# Editing a nanobody against a DUF1508 domain

The nanobody covered one face of a helix, and parts of the neighbouring strands, on a DUF1508 domain-containing protein from *Orrella dioscoreae*. All structures and effects on binding described here were computed, and none was measured.

Target sequence: MDSKRIDSSIGLTVGQGDAGKWEWRINRLKEDGTPGELLGAEQGYDTETEAHQAGQVARGLLGASAA

Starting nanobody: QVQLVESGGGPVEAGGSLRLSCAASGRPFENYAIAWFRQAPGKEREFLSVLDGREGEASIADSVKGRFTMSRDPAKITVYLQMNGLKPEDTAVYYCAAVDLRPSGVSIFSLAHFDWGQGTQVTVSS

Residues are numbered sequentially along each chain, not by an antibody scheme. At the start, binder F37, F47, F114 and W116 lay along target Q53 to V57, while binder A33 and V50 met target L61. The CDR3 loop reached target W24 and Y45. Each mutant was made from the running best, initially this starting design.

## Mutant 1: H113Y

Per the model, H113Y probably did not alter affinity for the target. Neither histidine nor tyrosine made a steady contact from this CDR3 position, although the pose shifted. The edit was not kept.

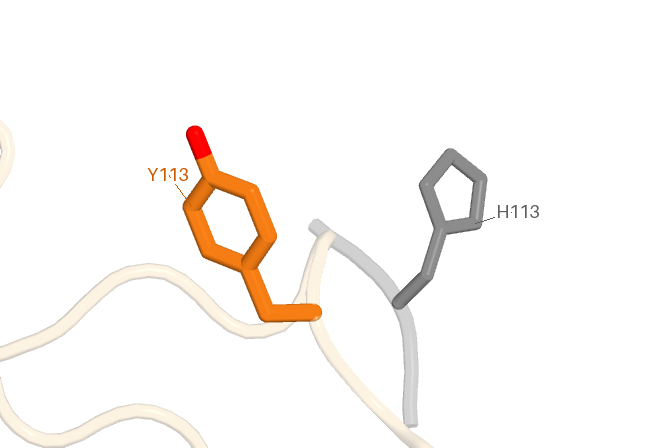
H113Y, with the old binder laid onto the new pose and no target residue near enough to draw (close-ups show old side chains gray, new ones orange and target residues blue). Here and below, any dashes link polar atoms that lie close in one sampled model; some don't hold up in repeat predictions, and the text doesn't count them.

## Mutant 2: L111G

Benchmarked against the running best, L111G ranked higher for predicted binding. The CDR3 leucine had packed against target A54 and made a backbone hydrogen bond to target Y45; glycine only grazed target E42 and Y45.

The pose shifted, however, bringing binder V50, I108 and A112 against target V57, A58 and Y45, respectively. Glycine's small size and flexibility may have let the loop settle more favorably. This mutant became the running best.

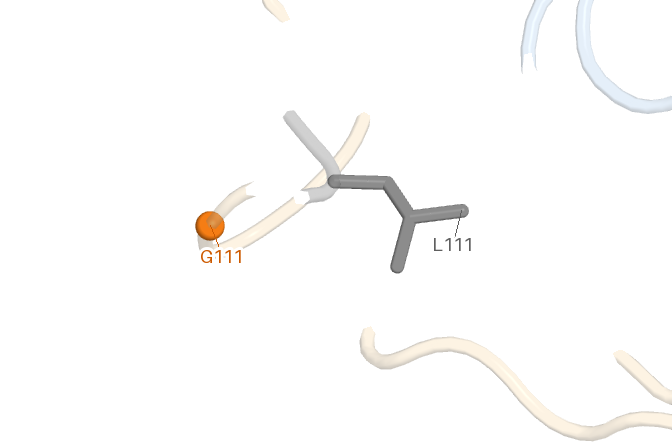
L111G, with the old binder laid onto the new pose and no target residue near enough to draw.

## Mutant 3: S59R/F114W

The predicted effect of S59R/F114W on binding was a reduction. In CDR2, serine had hydrogen-bonded to the backbone of target G60. Arginine lost that bond and reached target K4, I6 and A64, placing its positive charge near the lysine's. Tryptophan kept the phenylalanine's contacts with target A54 and V57.

The lost bond and charge repulsion may have outweighed a new salt bridge from binder E57 to target K4, though neither edit was tested alone. Both were dropped.

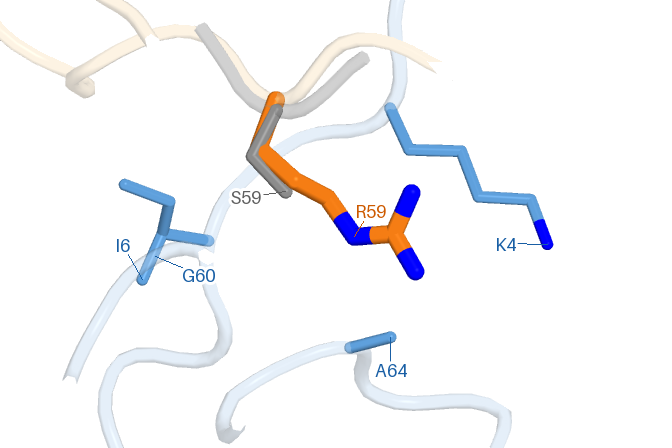
S59R with target K4, I6, G60 and A64.

## Mutant 4: E57M/S107N/F109L

In the model, E57M/S107N/F109L left affinity about the same. Methionine in CDR2 gained packing against target A64, while asparagine lost the serine's hydrogen bond to target E42. F109 had spanned target W24, A54, V57, A58 and L61, but leucine retained only A54. Gains and losses may have cancelled, and the running best stood.

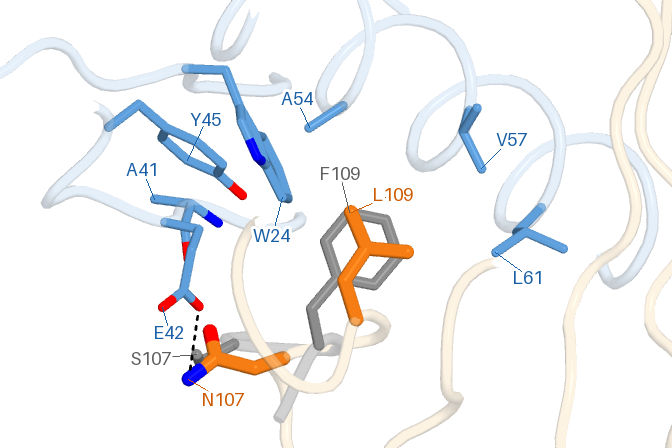
F109L and S107N with target W24, A41, E42, Y45, A54, V57 and L61.

## Mutant 5: V50M/F109L

Against the running best, V50M/F109L ranked far lower for predicted binding. The mutant could not be placed reliably on the target. V50 had sat against target V57, G60 and L61, where a longer side chain might not fit. Because F109L had just been tolerated in other company, suspicion fell on the methionine, without proof. Neither edit was kept.

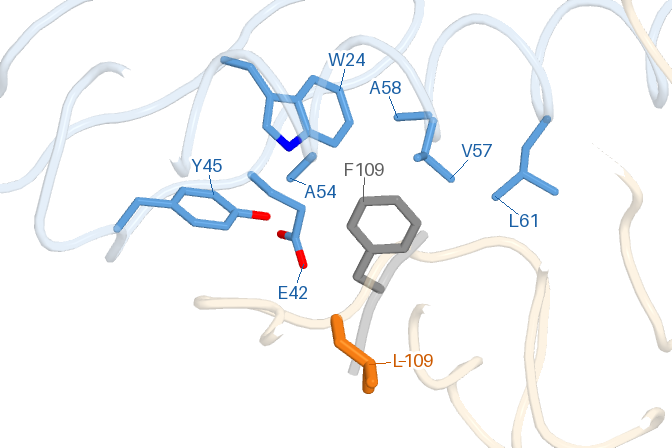
F109L with target W24, E42, Y45, A54, V57, A58 and L61.

## Mutant 6: E57T/S110P/A112L

The computed effect of E57T/S110P/A112L on binding was an improvement. S110 had made no steady contact, whereas proline packed against target A54, V57 and A58, a nonpolar patch suited to its ring. Leucine lay against target E42 and Y45, where alanine had met G44 and Y45. Threonine reached target A64.

In the shifted pose, binder R102 formed a salt bridge with target E42, and binder D52 met target L61. The edits could not be credited separately, and all were carried into the new running best.

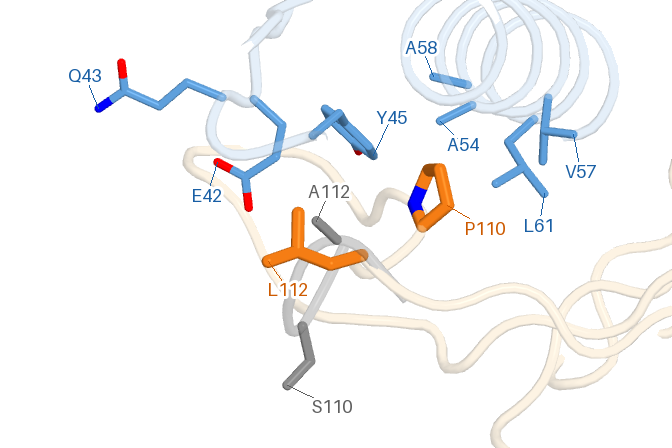
A112L and S110P with target E42, Q43, Y45, A54, V57, A58 and L61.

## Mutant 7: V50F/P110V/F114H

Per the model, V50F/P110V/F114H probably lowered affinity sharply. No dependable pose emerged. All the replaced residues had packed on the target helix, V50 at G60 and L61 and the others around A54 and V57. Crowding by phenylalanine, a looser loop without proline, or histidine's polarity could each have contributed. The mutant was discarded.

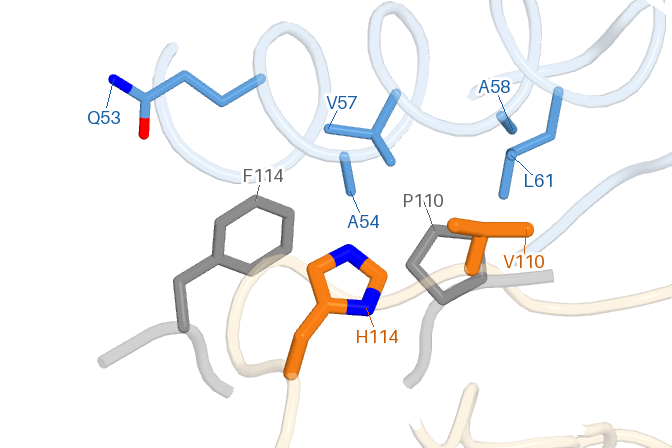
P110V and F114H with target Q53, A54, V57, A58 and L61.

## Mutant 8: F109L

Compared with the running best, F109L ranked far lower for predicted binding. By now the phenylalanine lay among target W24, L39, G40, A58 and L62. Leucine reached only W24, A58 and L61, and the shifted pose lost the binder's R102 salt bridge and some P110 packing.

Since mutant 4 had tolerated leucine, the need for a broad aromatic ring apparently depended on the surrounding loop and its pose. F109 was retained.

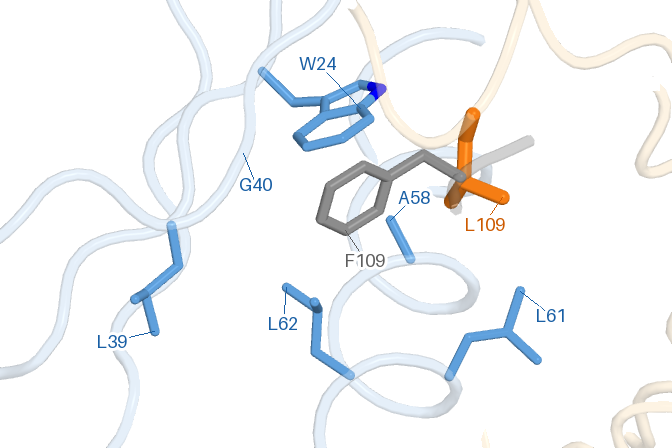
F109L with target W24, L39, G40, A58, L61 and L62.

## Mutant 9: I108G/H113Y

The predicted effect of I108G/H113Y on binding was a large reduction. Isoleucine had only brushed target L61, and neither new residue made steady contact. Yet the binder moved, its A33 and D52 leaving target L61 and its S59 leaving target A64. A change in CDR3 shape may have been responsible. Both edits were dropped.

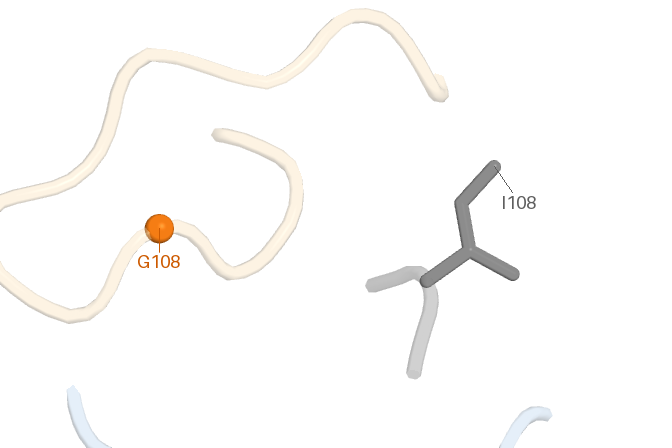
I108G, with the old binder laid onto the new pose and no target residue near enough to draw.

## Mutant 10: H113Y

On this running best, the model indicated that H113Y probably lowered affinity greatly. The histidine had no steady target contact, yet the mutant yielded no reliable pose, so contacts did not explain the result. An edit that had been neutral in the starting design was costly here, and it was not kept.

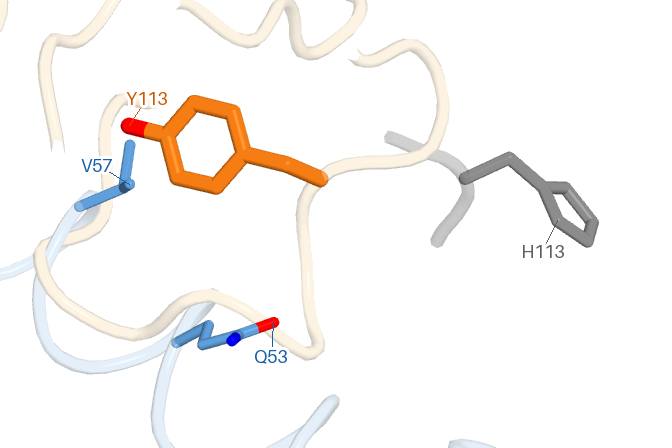
H113Y, laid onto the earlier design's pose, with target Q53 and V57.

## Mutant 11: D52E/G111P

Benchmarked against the running best, D52E/G111P ranked far lower for predicted binding. The longer glutamate gave up the aspartate's packing on target L61. Proline gained packing on target G44 and Y45, but the pose shifted and binder F109 lost target W24 and G40. Proline may have forbidden a backbone shape that glycine allowed, although D52E could share the blame. Neither was retained.

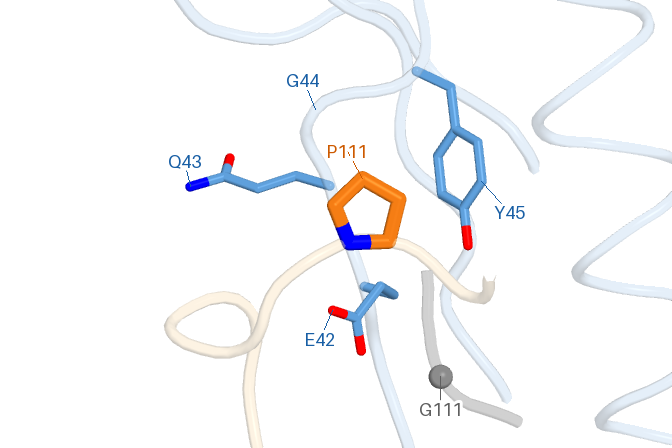
G111P, with the old binder laid onto the new pose, beside target E42, Q43, G44 and Y45.

## Mutant 12: R102T/L112A

The modelled effect of R102T/L112A on binding was a reduction. Threonine, short and uncharged, could not replace the arginine's salt bridge to target E42. Alanine barely reached target Y45, whereas leucine had covered both E42 and Y45. Both edits loosened the hold on the same strand, which plausibly explained the loss. The running best stood.

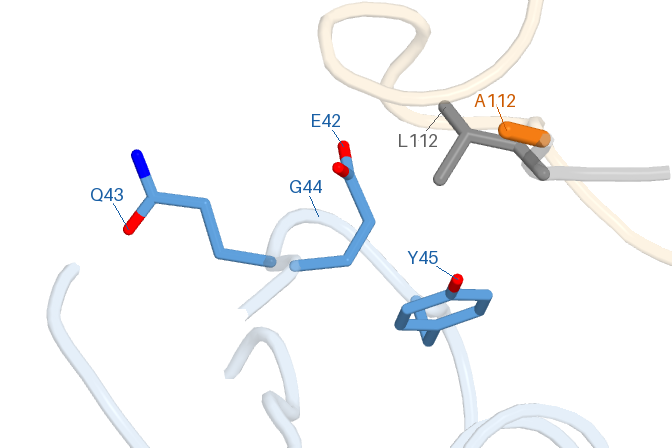
L112A with target E42, Q43, G44 and Y45.

## Mutant 13: R54K/S107D/F109R

Per the model, R54K/S107D/F109R probably weakened binding substantially. Binder position 54 had no steady contact before or after, and aspartate lost the serine's slight touch on target L62. Arginine kept none of the contacts of F109, and the pose shifted. A charged group was probably ill suited to that largely nonpolar pocket, though its effect was not isolated. The edits were dropped.

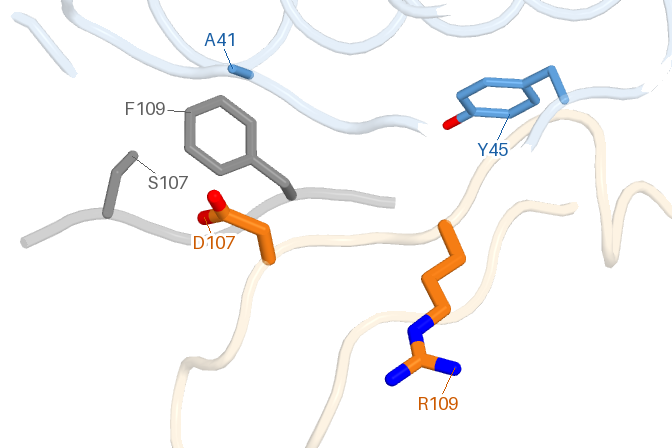
F109R and S107D, with the old binder laid onto the new pose, beside target A41 and Y45.

## Mutant 14: A33S

Relative to the running best, A33S ranked far lower for predicted binding. The CDR1 alanine had packed on target L61, which serine scarcely touched. As the pose shifted, the binder lost its R102 salt bridge and some P110 packing, and its K65 approached the like-charged target R5. Even a small hydroxyl seemed unwelcome against the leucine, so alanine stayed.

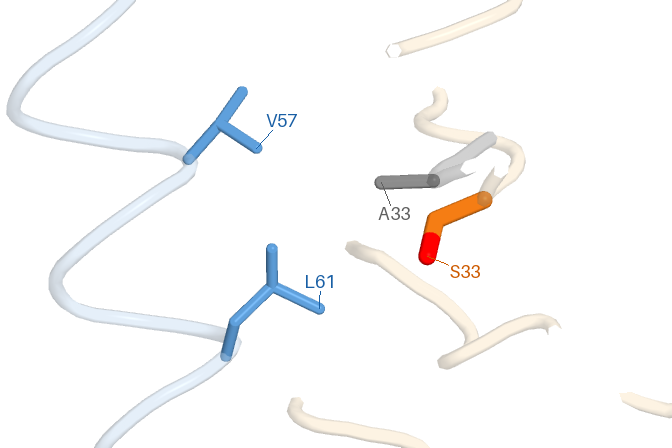
A33S with target V57 and L61.

## Mutant 15: V99P/L112P

The predicted effect of V99P/L112P on binding was a reduction. Proline at CDR3 position 99 added only a faint contact with target V57. At 112 it kept target Y45 but lost E42. Reduced coverage or a constrained loop may have outweighed a new hydrogen bond from binder T57 to the backbone of target A64. Neither proline was kept.

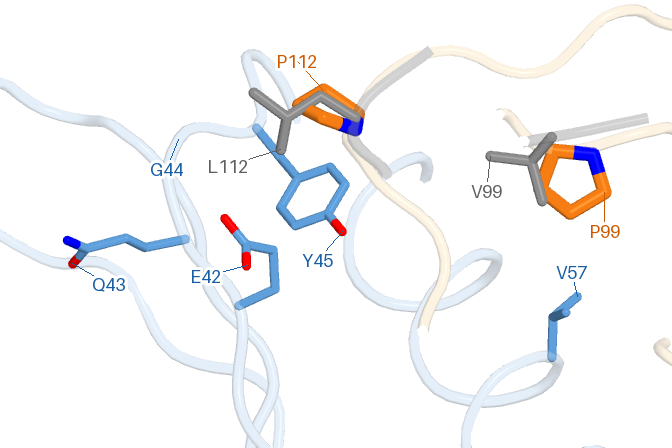
L112P and V99P with target E42, Q43, G44, Y45 and V57.

## Mutant 16: S59V/L101H/F109P

According to the model, S59V/L101H/F109P probably lowered affinity steeply. Valine packed on target K4, I6, G60 and A64 but lacked the hydroxyl for bonding to the G60 backbone. Histidine lost the leucine's light touch on target L61, and proline vacated the pocket F109 had filled. The shifted binder gained contacts near the target's N-terminus, which evidently did not compensate. The mutant was discarded.

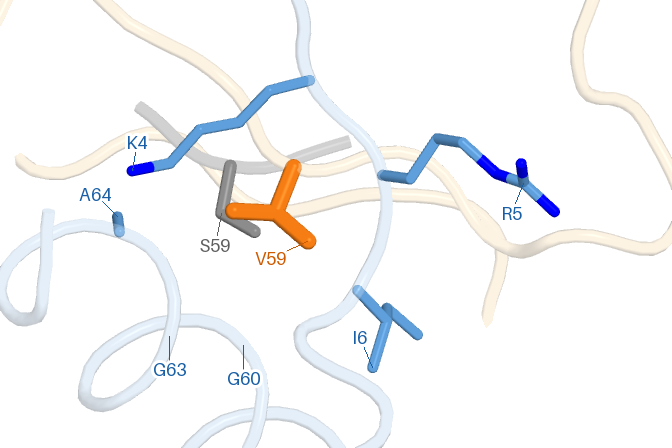
S59V with target K4, R5, I6, G60, G63 and A64.

## Mutant 17: R54V/T57K/P110A

Set against the running best, R54V/T57K/P110A ranked far lower for predicted binding. Binder position 54 again made no steady contact, and lysine still packed on target A64. Alanine, however, lost the proline's contacts with target A54, V57 and A58, and the shifted binder lost its R102 salt bridge. Removing proline was the likeliest cause, though it was not tested alone. None of the edits was kept.

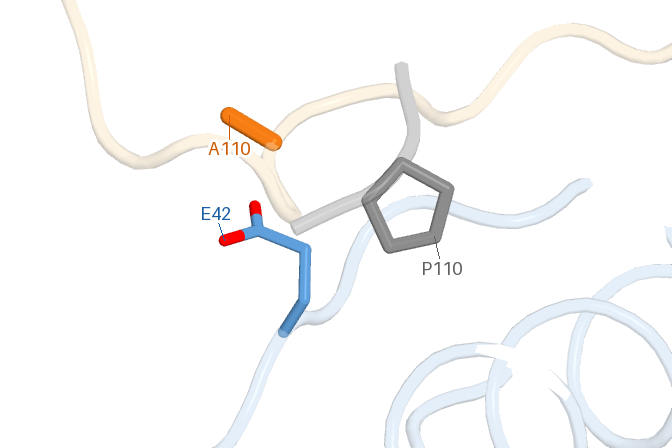
P110A, with the old binder laid onto the new pose, beside target E42.

## Mutant 18: S107P/I108F

The computed effect of S107P/I108F on binding was an improvement. Serine had only grazed target L62, whereas proline packed against target L61, L62 and S65. Phenylalanine, like isoleucine, merely brushed target L61. The contacts pointed to proline, whose ring suited the leucines and may have stiffened the loop, but the edits were not separated. Both were kept.

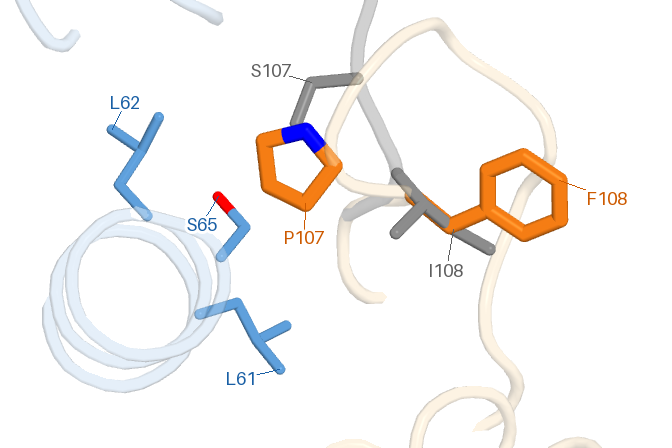
S107P and I108F with target L61, L62 and S65.

## The final design

Mutant 18 was the overall best, carrying E57T/S107P/I108F/S110P/L111G/A112L. It ranked far above the start for predicted binding, with a confidently modelled interface.

Final sequence: QVQLVESGGGPVEAGGSLRLSCAASGRPFENYAIAWFRQAPGKEREFLSVLDGREGTASIADSVKGRFTMSRDPAKITVYLQMNGLKPEDTAVYYCAAVDLRPSGVPFFPGLHFDWGQGTQVTVSS

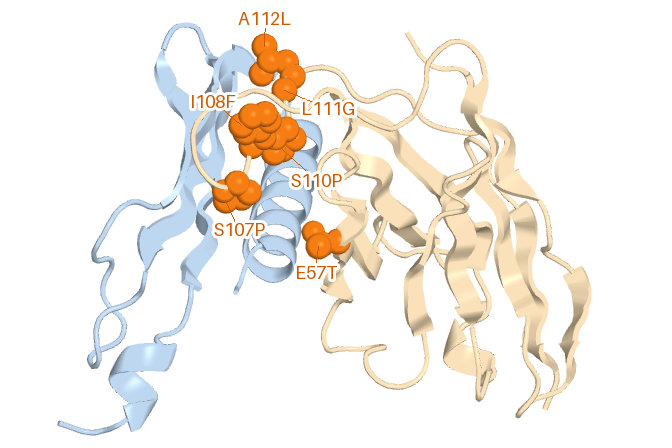
The final complex, with the target pale blue, the binder pale orange and side chains that differ from the start as orange spheres.

## What the target wants from a binder

The predictions favored close nonpolar packing along the target helix. Binder F37, F47, F114 and W116 covered target Q53 to V57, and the small A33 and V50 met target L61. In the final loop, position 109 called for an aromatic ring beside target W24, L39 and L62, flanked by helix-packing prolines at 107 and 110.

Along the strand, the predictions favored glycine at 111, whose backbone finally hydrogen-bonded to target Y45, leucine at 112, and arginine at 102 to pair with target E42. Serine at 59 supplied a hydrogen bond to the target G60 backbone.

The changes to avoid were polarity at 33 and, in the remodelled loop, leucine at 109 or tyrosine at 113. With less certainty, because they came with other edits, the predictions also disfavored bulk at 50, loss of the hydroxyl at 59, charge or proline at 109, replacement of P110, and proline at 111 or 112.